# A nanobody on a hemerythrin-like domain: notes on the interface

The most distinctive residue of this site is a tryptophan, the only one in the target chain. It sits on a helix beside glutamine, leucine and alanine side chains, with acidic residues close by. The target is a hemerythrin-like domain-containing protein from Pseudomonadota, and the binder is a nanobody (VHH). Every structure and every gain or loss in binding described here was computed by a model; none was measured.

Target sequence: MTTTQASTSARSSKTKAGSKAGRRNARAAAKPADAIKLLKDDHRQVKAWFKEYESLEEDAKKQAMAEQICLALTVHTQIEEEVFYPAIRKAIDDDDMLDEAEVEHASAKQLIAEIRAMKAGERLFDAKVTVLGEYIAHHVEEEETEMFPEAREAKVDLKALGAQMAERKAELMARARPN

Starting nanobody: QVQLVESGGGLVQAGGSLRLSCAVSGRTSSVFNAGWFRQAPGKEREFVATIYWYGTSALYADSVKGRFTISRDTAKNMVFLQMNSLKIEDTALYYCAVSNKLDILGFENEKNIDYWGQGTQVTVSS

In silico complex, binder last:
């Protein structure tokens, strides 16, 4: 679903104190219990960052926010493709849903690459971040309303999978360091 | 588990320059943001600058924009603060800080800082 009517040019850019505190506190308090909890926590965090982006006016802050969103999404999609999706594909009879998710990942990755090659303040930078947010919102909705319920009903050890994914996430974050 | 050691402070005349260094050691794989705060006598500690450890984004307090530059050398696990055009108001104890949280905008709030250095004194004279 495209939600362009609520996000742009509105007068809502001055609510930083409340949203920063709430967002950071929620993130710091969460402990992943299983694979789906880990993924939903990532979804919630990224959704909050896309929302906060709408109120940023300074190019330096836009650049920093976009960089952290793109890193988080890159690691998130890689964990899904390497660990979560293969396990779920073995457990549920819905290859079409998982194939669609991987295509959506490819579309998001293309936008991420374009954003990473740009600087905040360039003509299309904000628009690409907005469209990326719309792609991610659609993808997350499909996962949370369709894929995750099927995964919970399947015989998947979500706690073991979550531990594997958490370990892989830590490895990928460490690899993000420059050479 | 992360240790921070600052160096490079000292006495400098107004208009001069100084470069602070911070060596980051220990479990550095958990560091996402690094930066600097400062505390003048009788005042609260205030944010100066931060840099994303794995990228190029940096944010600055309005009072230092255009005069200070933060950088890092991830191969040596070092963070630097180049301070140019120093003013008497820049006199303070400067602290290196790191956060294990990915949120770079949240770095300005010192409650989100996970590790602090001991501080290095910068004194700007007229």

## The site and the first parent

The tryptophan is target W49. Near it, target Q68, L71 and A72 form a mostly greasy strip with M173 and A174 from the end of the chain. Target A60, K61, A64 and M65 make a second patch, and target E52, E58 and E67 add negative charge. In the starting model, binder CDR3 covered both patches through L102, I104 and L105. Binder CDR2 lay over target A64 and E67 and reached R177 through Y54, while F32 in CDR1 touched target M173.

## The CDR3 core and target R177

The first design carried T56I/I104S/L105I and was predicted to be strongly damaging, so the parent stayed. In the parent, binder I104 packed on target A64 and its backbone hydrogen-bonded to Q68, L105 packed on target L56, K61 and M65, and T56 only grazed target E67. The model found no dependable placement for the mutant. Serine at 104 is smaller and more polar than isoleucine, which may have weakened the contact with A64, but the three mutations can't be separated.

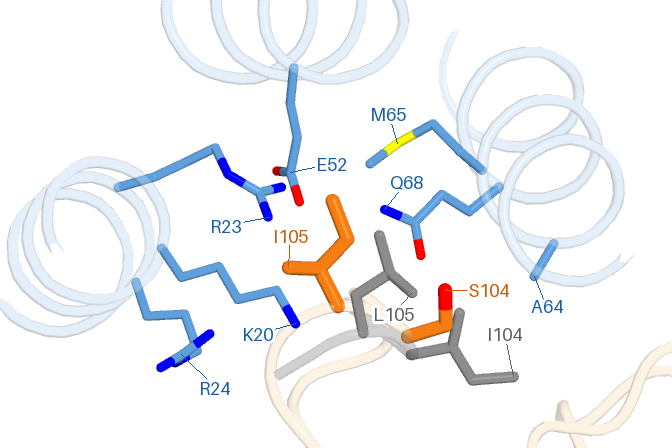
Close-up of L105I and I104S laid onto the parent's pose, near target A64, M65 and Q68, with old side chains gray, new ones orange and target residues blue. Only one of the repeated predictions is pictured each time, with dashes for its possible hydrogen bonds; the text counts only contacts that most of the models share.

Y54Q/D103Q came next and was predicted to be damaging; it was not carried forward. Binder Y54 had packed on target R177 and hydrogen-bonded to it. Q54 touched target L71 and R177, and its side chain hydrogen-bonded to the backbone of M173 and R177. The backbone of Q103 gained a hydrogen bond to target Q68, and binder W53 moved onto R177. These contacts look richer, so they don't explain the loss.

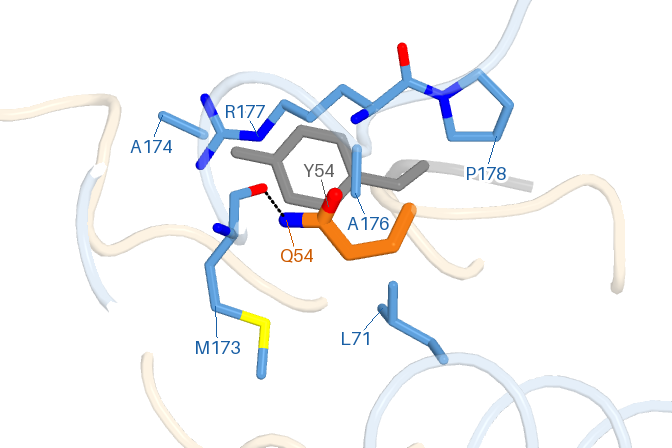
Close-up of Y54Q beside target L71, M173 and R177.

## Around target M173 and A174

F32Q/K101T was predicted to be advantageous and became the new parent. Binder Q32 still packed on target M173, as F32 had, and position 101 had no steady contact before or after. The binder shifted, however: Y54 left target R177 for A174, and L102 added target A72 to its contacts. That closer fit along the greasy strip may be the source of the gain, though neither mutation can be credited alone.

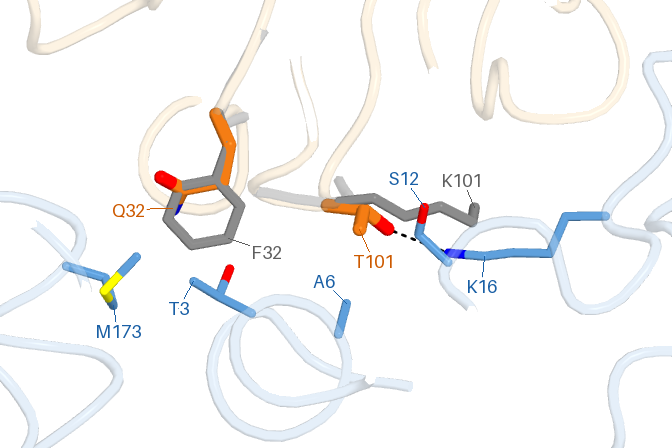
Close-up of F32Q and K101T, the old binder laid onto the new pose, with target M173 and K16 among the residues drawn.

With Y54F/L102V, the change was predicted to be strongly damaging, and the parent was kept. Its Y54 packed on target A174 and hydrogen-bonded to that residue's backbone, while L102 packed on target Q68, L71, A72 and M173. The mutant had no reliable modelled pose. Valine is smaller than leucine and may have left the strip partly uncovered, but the lost tyrosine hydroxyl could also have mattered.

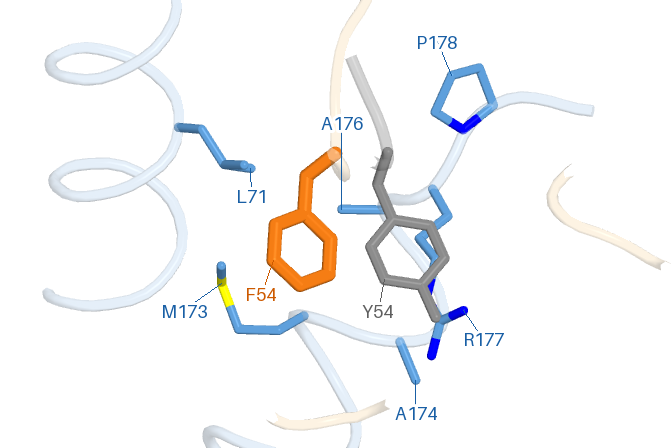
Close-up of Y54F near target M173, A174 and R177.

## CDR2 at target E67, CDR3 at target W49

S30E/T56S/S57P was predicted to be strongly damaging and was dropped. In the parent, binder T56 and S57 each hydrogen-bonded to target E67 through both backbone and side chain. S56 lost its contact altogether, and P57 kept only packing, on target Q63, A64 and E67. Proline has no side-chain hydroxyl, which probably cost part of this network. Position 30 touched nothing in either model.

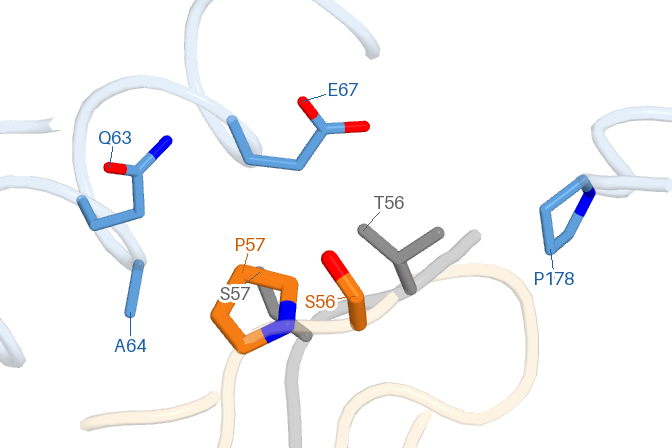
Close-up of S57P and T56S beside target Q63, A64 and E67.

L102I/D103E was predicted to be tolerated, with binding about level with the parent, which was retained. Binder I102 gained target W49 and lost A72, keeping Q68, L71 and M173. E103 gave up the backbone hydrogen bond to target Q68 but hydrogen-bonded to W49 and packed on both residues. Elsewhere, Q32 lost M173 and Y52 lost a bond to the backbone of Q68. Isoleucine is as greasy as leucine and similar in size, which may be why the strip accepted it.

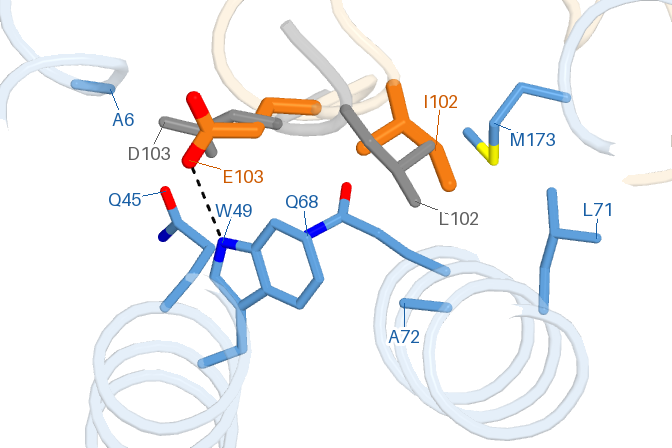
Close-up of L102I and D103E around target W49, Q68, L71 and M173.

## The greasy CDR3 and CDR2 contacts

L105D/I113W was predicted to be strongly damaging, leaving the parent in place. Binder L105 packed on target L56, K61 and M65, whereas I113 had no steady contact. No trustworthy pose emerged for the mutant. A charged aspartate is a likely poor match for L56 and M65, even with K61 nearby.

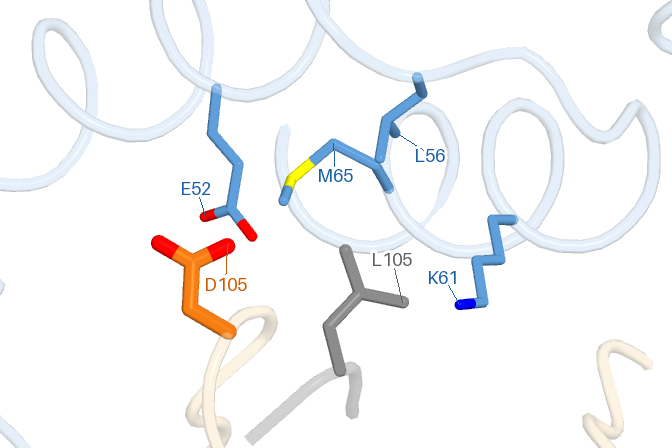
Close-up of L105D laid onto the parent's pose, near target L56, K61 and M65.

In G55R/L102R/E110D, the mutations were together predicted to be strongly damaging, and the parent carried on. Binder L102 covered target Q68, L71, A72 and M173; G55 made only slight contact with target E67, and E110 made none. The model lost its grip on the binding position. Arginine's charge probably suits that greasy strip badly, whatever the other two changes did.

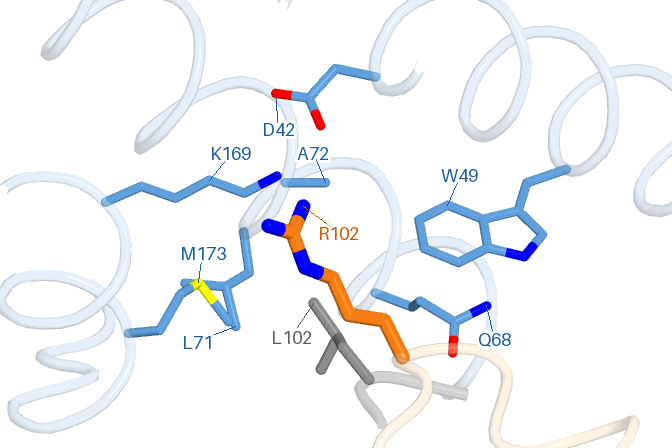
Close-up of L102R beside target W49, L71, A72 and M173.

L59E/D103Y/D114H was likewise predicted to be strongly damaging and was not kept. Binder L59 had packed on target A60, K61 and A64, and the backbone of D103 had hydrogen-bonded to target Q68; D114 was away from the interface. Again the modelled pose was unreliable. Swapping greasy L59 for a charged glutamate may have cost the alanine contacts, but D103Y could have contributed.

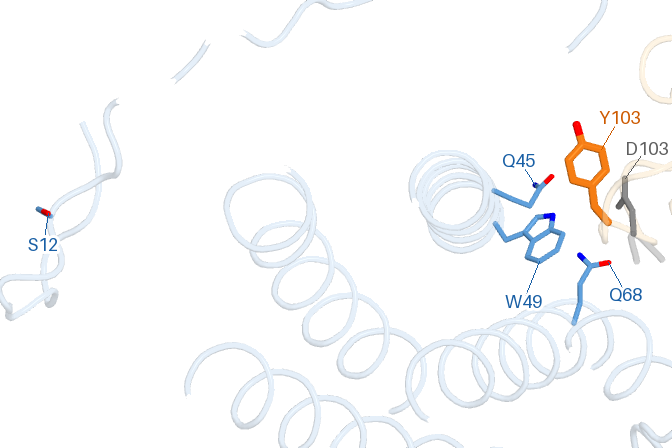
Close-up of D103Y near target W49, Q45 and Q68.

## CDR2 over target A64 and E67

Y54W/S57G/L105F was predicted to be strongly damaging, so the parent stood. Binder W54 packed on target A174, A176 and R177 but lost the bond to the backbone of A174. G57 kept only its backbone hydrogen bond to target E67, and F105 exchanged L56 for A64. Binder Y52, L59 and I104 each lost a contact as well. The bulkier aromatic rings may have disturbed their neighbors, though this design can't show which change did so.

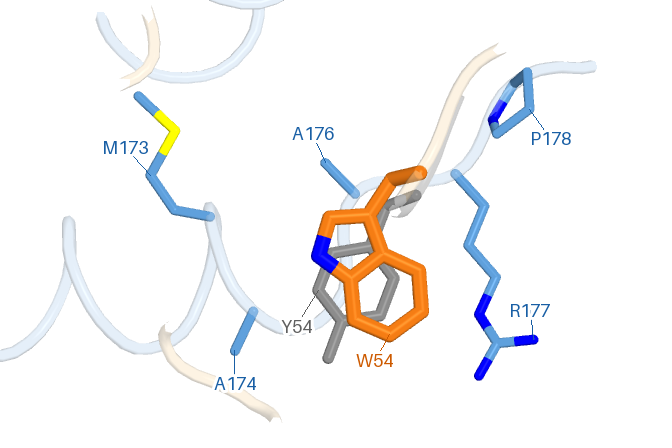
Close-up of Y54W near target A174, A176 and R177.

S57T/T101K/E110P was predicted to be damaging, though less severely, and the parent remained. Binder T57 packed on target Q63 and A64 and kept its side-chain hydrogen bond to E67, but lost the backbone one. Positions 101 and 110 had no steady contact in either model. Threonine's extra bulk may have moved the loop, although E110P could also have changed the binder's shape.

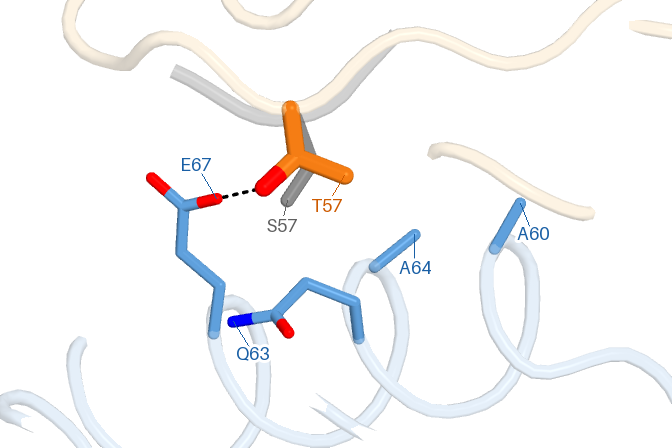
Close-up of S57T beside target A60, Q63, A64 and E67.

## Binder D103 and target Q68

T101K/D103N was predicted to be tolerated, with essentially no change, and the parent was retained. K101 made no steady contact, just like T101. N103 kept the hydrogen bond to target Q68. Because that bond comes from the binder's backbone, it probably doesn't depend on the aspartate's charge.

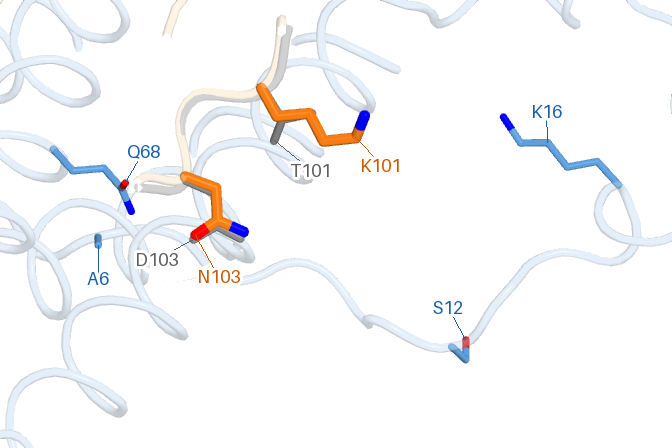
Close-up of D103N and T101K, with target K16 and Q68 among the residues drawn.

L102F/D103S/E108R was predicted to be strongly damaging and went no further. The parent's L102 packed on target Q68, L71, A72 and M173, the backbone of D103 bonded to Q68, and E108 lightly touched target K61. No dependable pose was found. Phenylalanine is greasy but bulkier than leucine, so it may not have fitted the strip; the other two mutations remain possible causes.

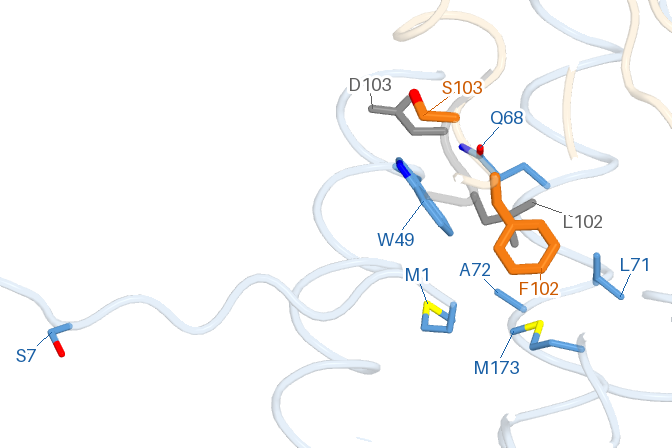
Close-up of L102F and D103S around target W49, Q68, L71 and M173.

## CDR2 from target E67 to A176

Y52R/Y54F/T101K was predicted to be advantageous and became the new parent. Binder Y52 had hydrogen-bonded to target Q68 and to the backbone of A64 and Q68. R52 kept bonds to the Q68 side chain and the A64 backbone, and added a salt bridge with target E67. F54 lost the tyrosine's hydrogen bond but packed on target A174, R175 and A176. D103 now packed on target W49 and hydrogen-bonded to Q68, despite sitting near the like-charged E52. The new opposite-charge pair at E67 is a plausible reason for the gain, but no design isolates it. K101, which restored the starting residue, touched nothing.

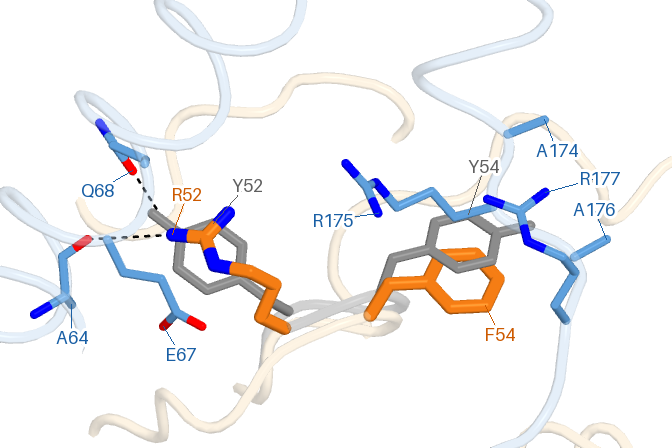
Close-up of Y52R and Y54F with target E67, Q68, A174 and A176.

## Both greasy patches together

G55V/L102H/I104L was predicted to be strongly damaging and was set aside. In the parent, L102 packed on target W49, Q68, L71, A72 and M173, I104 on A64, and G55 made little contact with E67. The mutant's pose couldn't be trusted. Histidine is more polar than leucine and probably covers the strip less well, though its share of the loss is unknown.

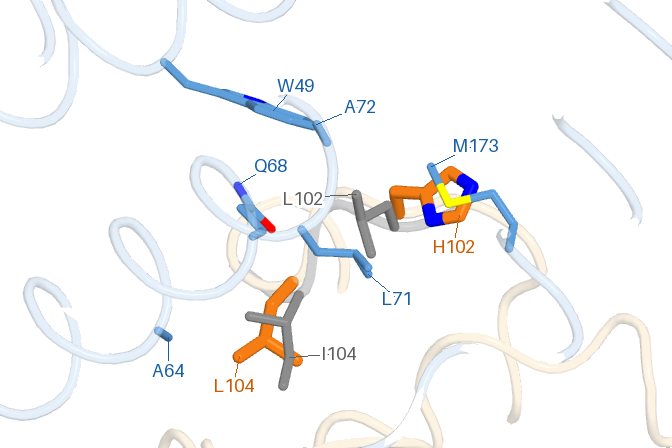
Close-up of L102H and I104L near target W49, A64, L71 and M173.

F54I/L59G/I104S was predicted to be strongly damaging, and the parent was unchanged. Binder F54 had packed on target A174, R175 and A176, L59 on target A60, K61 and A64, and I104 on A64. The model gave no firm pose. All three mutations removed greasy bulk, and glycine has no side chain to cover the alanines, so lost packing is the likely cause.

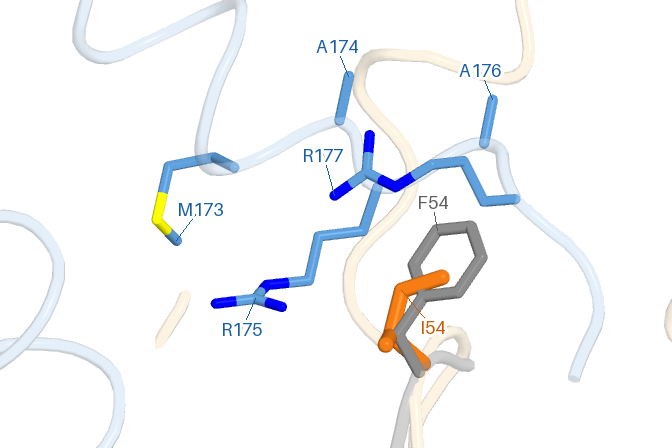
Close-up of F54I laid onto the parent's pose, near target A174, R175 and A176.

R52Y/S57R/D103K was predicted to be strongly damaging, and the parent held. It removed binder R52, with its salt bridge to target E67, and replaced S57, which packed on A64 and hydrogen-bonded to E67. Lysine at 103 should have eased the like-charge clash with target E52, yet the pose was still unreliable. Arginine is much larger than serine and may not have fitted against A64, but R52Y could be equally to blame.

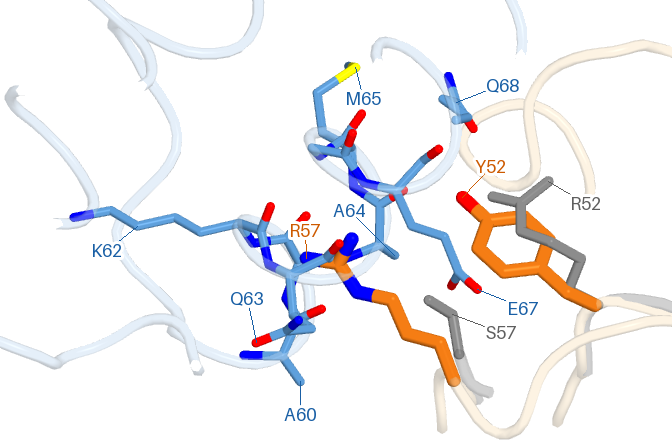
Close-up of R52Y and S57R laid onto the parent's pose, near target A64, E67 and Q68.

## What this target wants from a binder

The best design differed from the start by F32Q/Y52R/Y54F, and its predicted improvement over the start was large.

Final nanobody: QVQLVESGGGLVQAGGSLRLSCAVSGRTSSVQNAGWFRQAPGKEREFVATIRWFGTSALYADSVKGRFTISRDTAKNMVFLQMNSLKIEDTALYYCAVSNKLDILGFENEKNIDYWGQGTQVTVSS

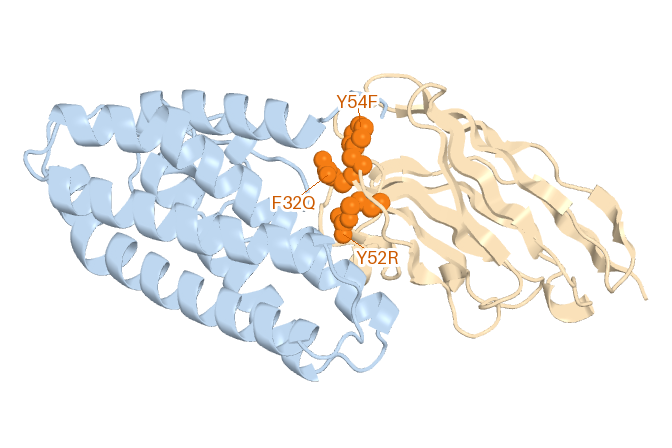
The whole final complex, with the target pale blue, the binder pale orange and the side chains that differ from the start shown as orange spheres.

The predictions favor greasy side chains of the right size in the center. Binder position 102, against target W49, L71, A72 and M173, did best with leucine, and isoleucine was tolerated; designs with valine, phenylalanine, histidine or arginine there all lost. Leucines at 59 and 105 and isoleucine at 104 cover the patch from target L56 to M65, and no design that replaced them held its own. Charge or missing bulk looks risky there, though other mutations always came along.

In CDR2, serine at 57 is worth keeping: it is small enough to sit against target A64 and bonds to E67, and every design that changed it lost. Arginine at 52 suits the negative charge of E67. An aromatic residue at 54 seems to suit the A174 to A176 stretch, with phenylalanine in the best design, but tryptophan came with a large loss in a combined design. Glutamine at 32 is favored only as part of a pair.

Position 103 is more forgiving, since asparagine and glutamate were tolerated, though not every replacement was. Position 101 made no steady contact as either lysine or threonine, so it offers little to work with. Overall, the predictions favor keeping the greasy core intact, placing positive charge where it can meet target E67, and avoiding charged residues against the greasy strip.